Scientist: The target is a PspA-associated domain-containing protein from Actinomycetota. Its binding site is made mostly of loops, with some strand and helix residues, and the binder is a helical miniprotein of 66 residues.

Target sequence: MIVRILTEGQFEIPDTLVERLNELDNAVLAALDSGEEQEFKVSLAALLGAVREAGTPVAADFLGASDATLPYADATVEETRALLKSDGLIPG

Starting binder: QSIYEYALKIYLEAEKLVKLPKLKAILEEIFNGFKKVYENLESIEDEKILEDLTEELLSLKKIAAQ

The predicted pose of the binder on its target:
Amino acid sequence: MIVRILTEGQFEIPDTLVERLNELDNAVLAALDSGEEQEFKVSLAALLGAVREAGTPVAADFLGASDATLPYADATVEETRALLKSDGLIPG
Amino acid sequence: QSIYEYALKIYLEAEKLVKLPKLKAILEEIFNGFKKVYENLESIEDEKILEDLTEELLSLKKIAAQ
């Protein structure tokens, strides 16, 4: 799975870690629904951190698309909502 | 309309909205990748890549509109 973090680039995530990313994505979605700004910041940072740690950076000359696009760490709730798909930020 | 004209329209609209230099660089990178795939379009897999890259351009336009 290819995940893009805006301002950072693309990361390749092994399929075995996708379920963990979906758990972190659910935490972001819950924070978006509650409107709790601190929970949103913490949950978004946790999701981004997991992608950075678990992912392998993809070369900048890679021409393939991303399966998911995540915002930068200081993104607003509204900016993050703009990236949502039917399954949240992470496919699955 | 062609997939190229559609993606170009999205790119140009997003470019007007994007203010952050880092996001502008990413927008240009995605559209440049689109152009390279389009110029060498040979397969259904390439068409799928073009569709997915167009969706990435739309996502950037949506975040820039916030």
């Amino acid at each position: 799975m290819i995940v893009r973090i805006l301002t950072e680039g693309q990361f390749e995530i092994p399929d075995t870690l996708v379920e963990r990313l979906n758990e972190l994505d659910n935490a972001v979605l819950a924070a978006l629904d509650s409107g709790e700004e601190q929970e949103f910041k913490v949950s978004l940072a946790a999701l981004l951190g997991a992608v950075r740690e678990a992912g392998t950076p993809v070369a900048a000359d890679f021409l393939g698309a991303s399966d998911a696009t995540l915002p930068y760490a200081d993104a607003t709730v509204e900016e993050t909502r703009a990236l949502l798909k039917s399954d949240g930020l992470i496919p699955g | 309309q062609s997939i190229y004209e559609y993606a170009l329209k999205i790119y140009l609209e997003a470019e007007k909205l994007v203010k952050l230099p880092k996001l502008k660089a990413i927008l240009e990178e995605i559209f440049n990748g689109f152009k390279k795939v389009y110029e060498n379009l040979e397969s259904i897999e390439d068409e799928k890549i073009l569709e997915d890259l167009t969706e990435e351009l739309l996502s950037l336009k949506k975040i820039a509109a916030q």

What is the evidence for comparing variants?

Colleague: Every verdict on binding, like every structure, comes from computation rather than measurement. Each round makes one substitution in the incumbent, the best design so far, and compares the two.

Scientist: Round one is K62I, in the binder's helix 3, where the lysine only grazes target A82. What happens?

Colleague: Predicted binding is reduced, so the starting design stays. The variant has no reliable bound structure, and the lysine's faint contact doesn't explain the loss.

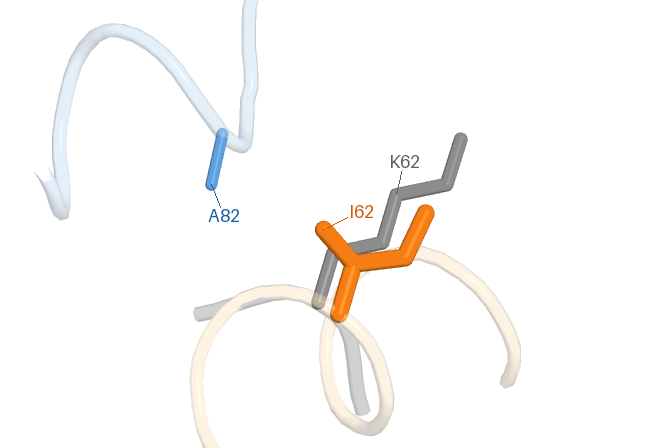
Binder substitution K62I beside target A82, with the old side chain in gray, the new one in orange and target residues in blue. Only one of the repeated predictions is pictured each time, with dashes for its possible hydrogen bonds; the description keeps to bonds found in a majority of the models.

Scientist: Binder L60, on the same helix, rests against target L6. How does L60F fare?

Colleague: It is a poorer predicted binder, and leucine stays. The new contacts are uncertain, but a rigid aromatic ring may fit against L6 less easily than the smaller leucine.

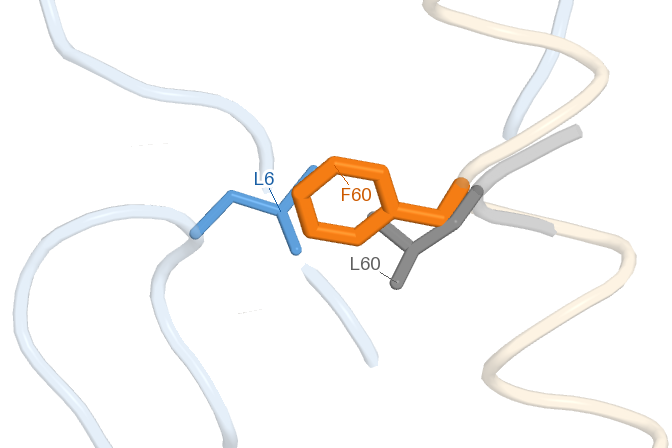
Binder substitution L60F beside target L6.

Scientist: What about L53M? That helix 3 leucine lies against target A65.

Colleague: The substitution is predicted to be neutral, so it isn't kept. The variant can't be placed with confidence, though methionine plausibly supplies similar nonpolar bulk.

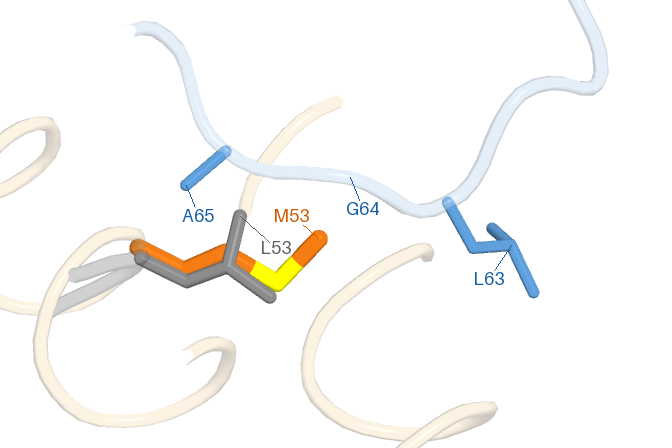
Binder substitution L53M with target L63, G64 and A65.

Scientist: In binder helix 2, K22 leans on target T7. What does K22N do?

Colleague: It is predicted to be deleterious and is dropped. No dependable pose emerges. Asparagine may be too short to reach T7 as lysine does, and it is also less suited to a helix.

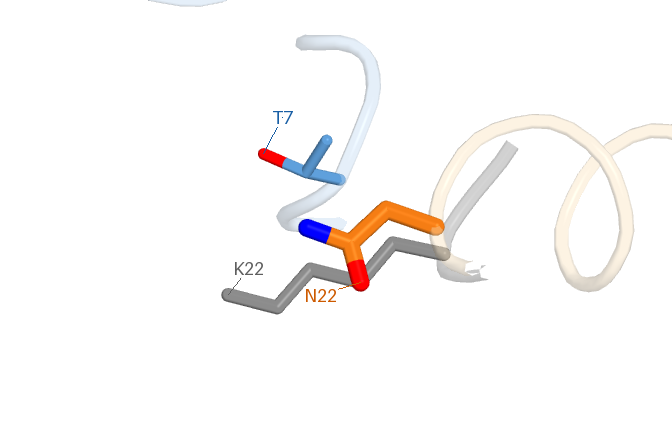
Binder substitution K22N beside target T7.

Scientist: Binder E56, in helix 3, forms a salt bridge with target R4, touches A65 and S66, and hydrogen-bonds to both the backbone and side chain of S66. And E56K?

Colleague: Predicted binding is reduced, so glutamate remains. Where the lysine settles is unclear, but the charge reversal presumably turns attraction to R4 into repulsion and removes a hydrogen-bond acceptor for S66.

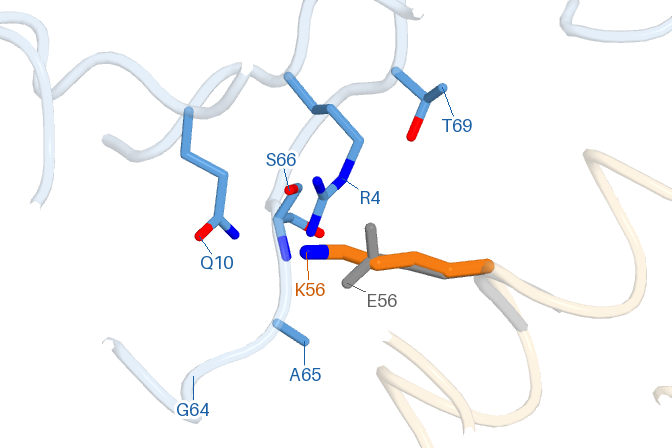
Binder substitution E56K, laid onto the earlier design's pose, with target residues including R4, A65 and S66.

Scientist: Near the end of helix 3, binder I63 sits among target L6, Y72, E79 and L83. How does I63N compare?

Colleague: It makes a poorer predicted binder and is set aside. There is no trustworthy pose, but a small polar amide probably covers those leucines and the tyrosine ring less well than isoleucine.

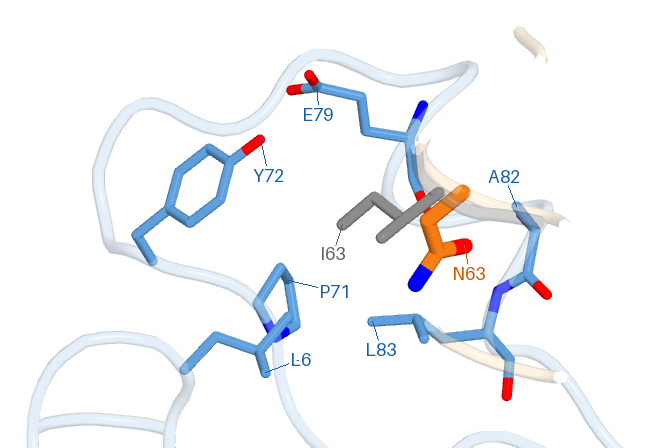
Binder substitution I63N, laid onto the earlier design's pose, with target residues including L6, Y72, E79 and L83.

Scientist: Next is E29I in helix 2, where the glutamate just brushes target R4 and A60.

Colleague: Predicted binding is essentially unchanged, and the incumbent stands. Isoleucine keeps only a glancing contact with A60. Neither side chain seems to contribute much in this design.

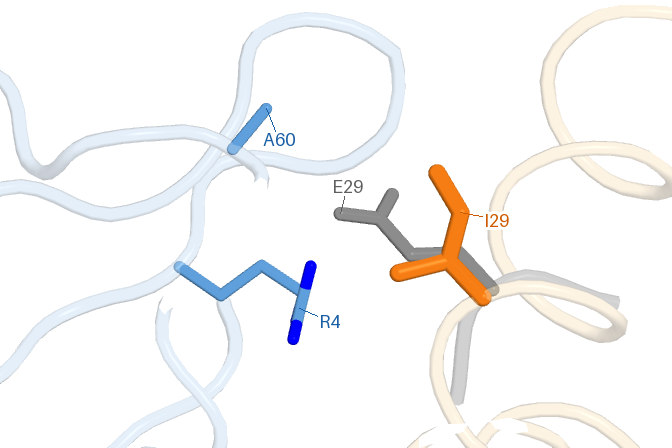
Binder substitution E29I with target R4 and A60.

Scientist: What if binder I63, packed against target L6, Y72, E79 and L83, is changed by I63H?

Colleague: That is predicted to be deleterious, so isoleucine stays. The bound arrangement is unresolved. Histidine is larger than asparagine but flat and still polar, which suggests that size alone doesn't satisfy this patch.

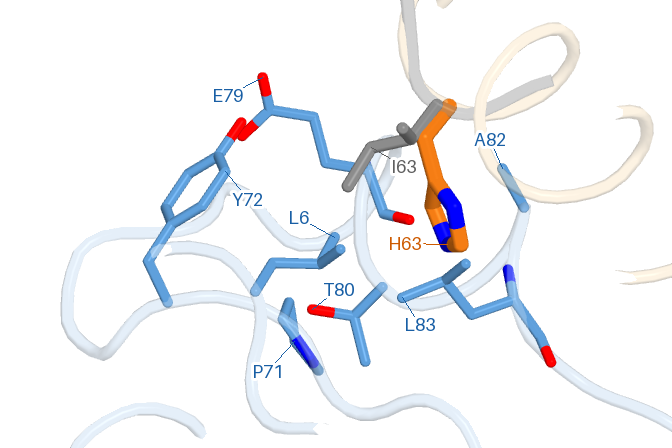
Binder substitution I63H, laid onto the earlier design's pose, with target residues including L6, Y72, E79 and L83.

Scientist: Binder G33, in helix 2, makes only slight contact with target L63. What comes of G33K?

Colleague: Predicted binding is greatly improved, and this variant becomes the incumbent. The lysine lies against target F62 and L63 and hydrogen-bonds to Q10 and the backbone of F62, although it also brings a positive charge near R4. A long side chain probably fills space that glycine leaves empty, and replacing a flexible glycine may steady the helix too.

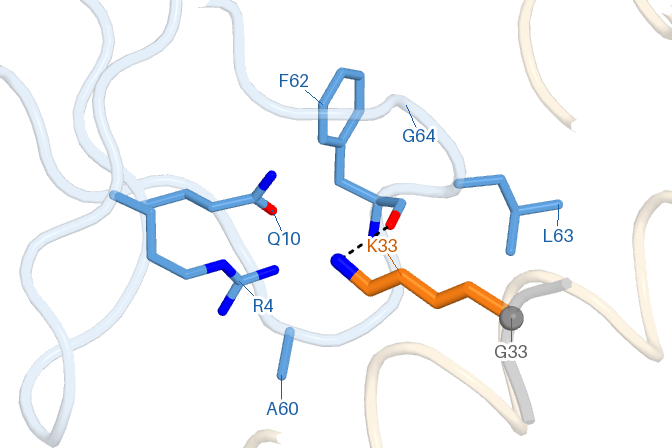
Binder substitution G33K with target residues including R4, Q10, F62 and L63.

Scientist: With K33 in the binder, the next round is L53N, replacing the leucine that meets target A65.

Colleague: This is a far poorer predicted binder, so leucine is retained. Asparagine only skims target L63, G64 and A65, and binder E56 loses its packing against A65 and S66. Since methionine is tolerated in the starting design, nonpolar bulk here may help seat this part of helix 3 on the target loop.

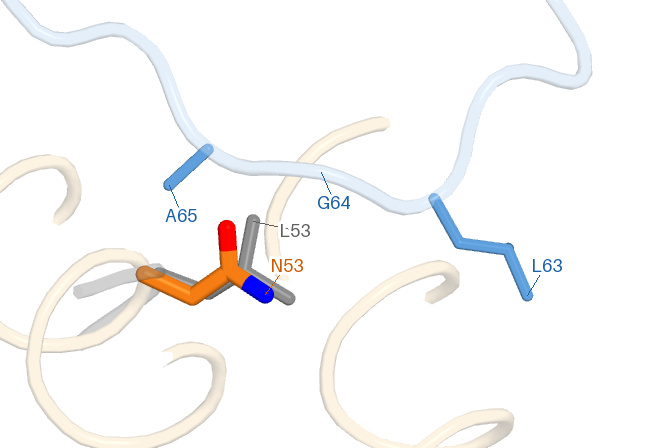
Binder substitution L53N with target L63, G64 and A65.

Scientist: How about I63K, at the isoleucine contacting target L6, Y72, E79 and L83?

Colleague: Predicted binding is sharply reduced, and the incumbent holds. The variant yields no convincing pose. Lysine could in principle pair with E79, but asparagine, histidine and lysine all lose ground here, which points to a need for hydrophobic packing.

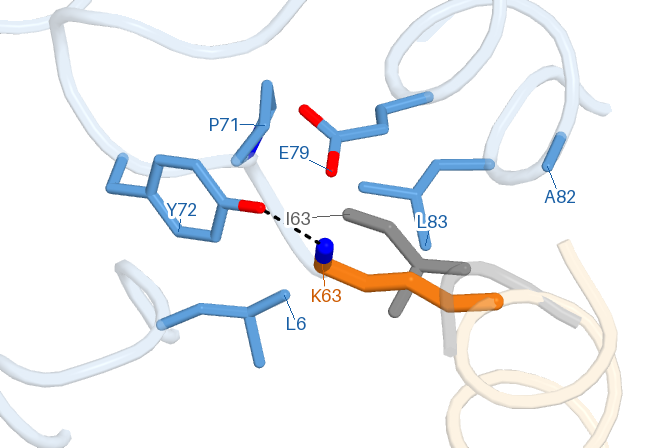
Binder substitution I63K with target residues including L6, Y72, E79 and L83.

Scientist: Binder L20 sits in a loop and has no consistent contact with the target. What does L20R bring?

Colleague: It is predicted to be beneficial and joins G33K in the incumbent. Arginine rests on target Y72 and forms a salt bridge with D74. Its length and charged tip likely let it extend the interface to an aromatic and acidic patch that leucine leaves unused.

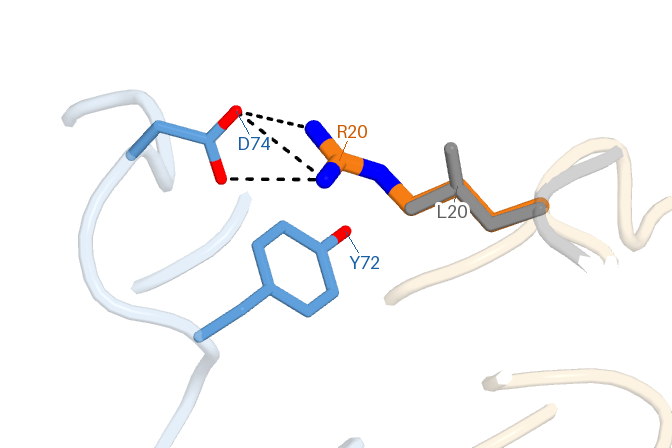
Binder substitution L20R with target Y72 and D74.

Scientist: In this incumbent, binder K62 packs against target A82. What is the result of K62S?

Colleague: Predicted binding is about the same, so lysine stays. Serine also contacts A82, suggesting that neither length nor charge is needed. The earlier loss with isoleucine might reflect its branched, nonpolar shape, though that comparison involves a different incumbent.

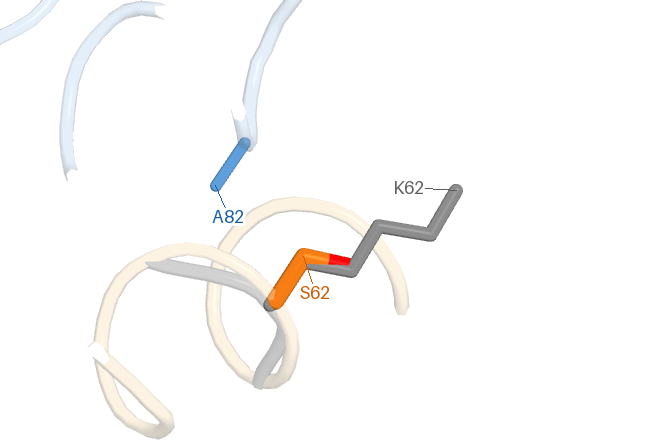
Binder substitution K62S beside target A82.

Scientist: Then I26T, in helix 2. The isoleucine currently lies against target R4.

Colleague: The variant is a far better predicted binder and takes over as incumbent, carrying G33K and L20R. Threonine keeps the R4 contact and adds a hydrogen bond to the backbone of target T7. It branches like isoleucine but bears a hydroxyl, so it probably preserves the fit while satisfying a backbone group that a hydrocarbon cannot.

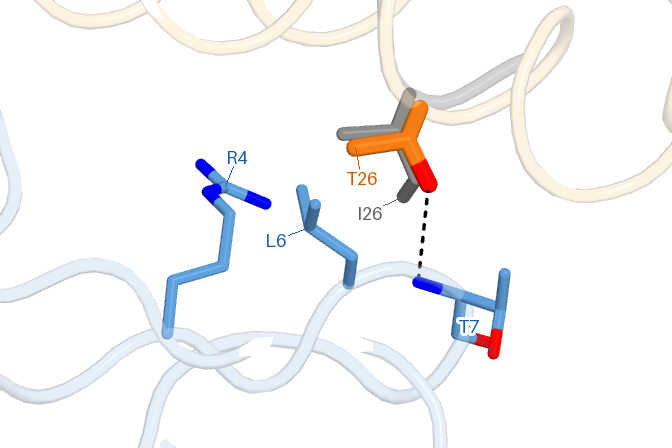
Binder substitution I26T with target R4, L6 and T7.

Scientist: One helical turn along, binder I30 also touches target R4. Where does I30L land?

Colleague: It is predicted to be neutral and isn't adopted. Leucine still meets R4, while binder T26 loses its packing on R4 and binder K33 its packing on target F62. Those contacts may be minor, or their loss may be offset in ways the contacts don't reveal.

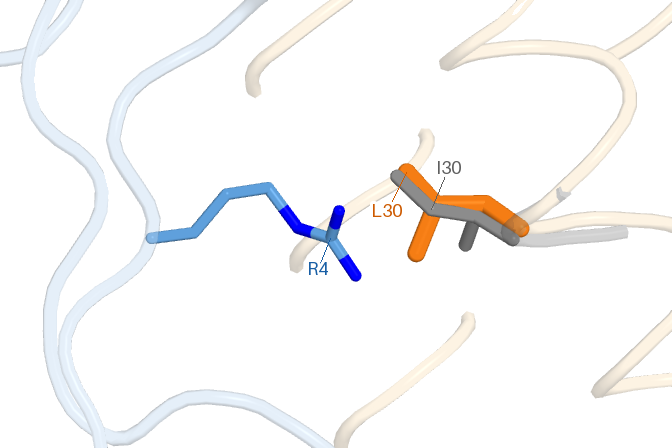
Binder substitution I30L beside target R4.

Scientist: Binder K33 lies on target F62 and L63, hydrogen-bonds to Q10 and the F62 backbone, and sits near the like charge of R4. What follows from K33M?

Colleague: Predicted binding is effectively unchanged, so lysine remains. Methionine packs against target L63 and G64 without those hydrogen bonds. Elsewhere, binder D52 gains contact with target A65, and binder T26 loses its packing on R4. The advantage over glycine may therefore lie in what both residues share: a long, helix-friendly side chain reaching L63. Relief of charge repulsion could also balance the lost bonds.

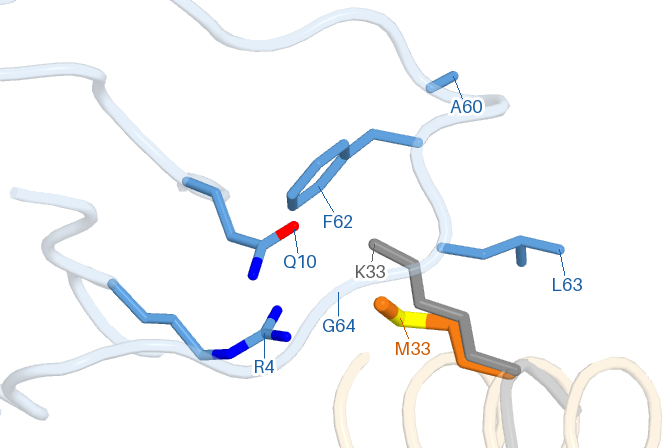
Binder substitution K33M with target residues including R4, Q10, F62, L63 and G64.

Scientist: And K22R, where the binder's lysine rests on target T7?

Colleague: That is predicted to be neutral, leaving the incumbent as it is. Arginine keeps the packing and adds a hydrogen bond to the T7 backbone, with no evident gain. Given the loss with asparagine, a long, positively charged side chain seems to suit this position, and either one serves.

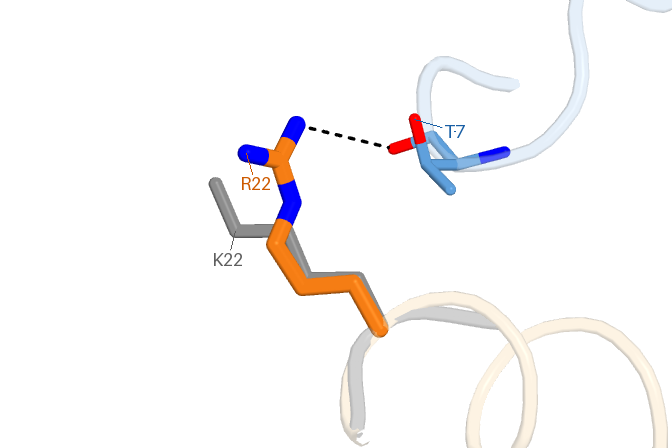
Binder substitution K22R beside target T7.

Scientist: Which design ranks highest overall?

Colleague: The one combining L20R, I26T and G33K. It is a far better predicted binder than the start, and its interface is modelled with confidence.

Its sequence is: QSIYEYALKIYLEAEKLVKRPKLKATLEEIFNKFKKVYENLESIEDEKILEDLTEELLSLKKIAAQ

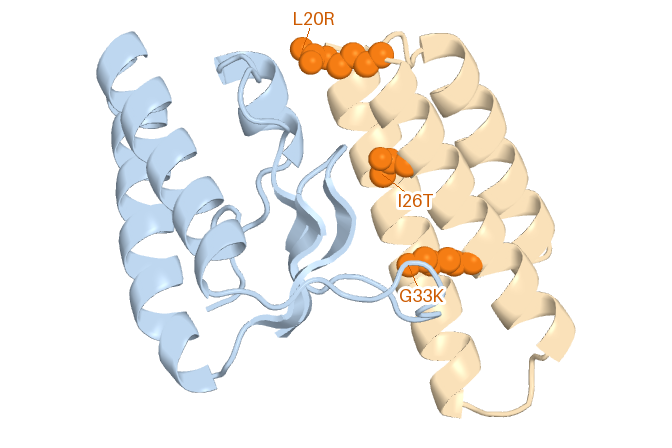
The whole final complex, with the target in pale blue, the binder in pale orange and the side chains that differ from the start as orange spheres.

Scientist: So what does this target want from a binder?

Colleague: The predictions favor hydrophobic packing combined with well-placed polar groups. On binder helix 3, that means aliphatic side chains: I63 among target L6, Y72, E79 and L83, L60 against target L6, and leucine or methionine at binder position 53, beside target A65. They also favor an acid at binder position 56, where glutamate engages target R4 and S66.

On helix 2, the largest predicted gains come from threonine at 26, which bonds to the backbone of target T7, and a long side chain at 33, where lysine and methionine both reach target L63. Binder position 22 takes lysine or arginine, and 30 takes isoleucine or leucine. In the preceding loop, binder R20 adds contact with target Y72 and D74. Binder L23, K36 and Q66 also touch the target, but no substitution tests them. Binder E29 forms a salt bridge with target R4 in the final model, so its earlier tolerance of isoleucine may not carry over.

Within the binder, the predictions argue against polar or charged residues at 63, asparagine at 22 or 53, charge reversal at 56, phenylalanine at 60, isoleucine at 62 and glycine at 33. They favor keeping the nonpolar contacts intact and adding polar groups where a target partner is within reach, though an extra hydrogen bond alone doesn't always improve predicted binding.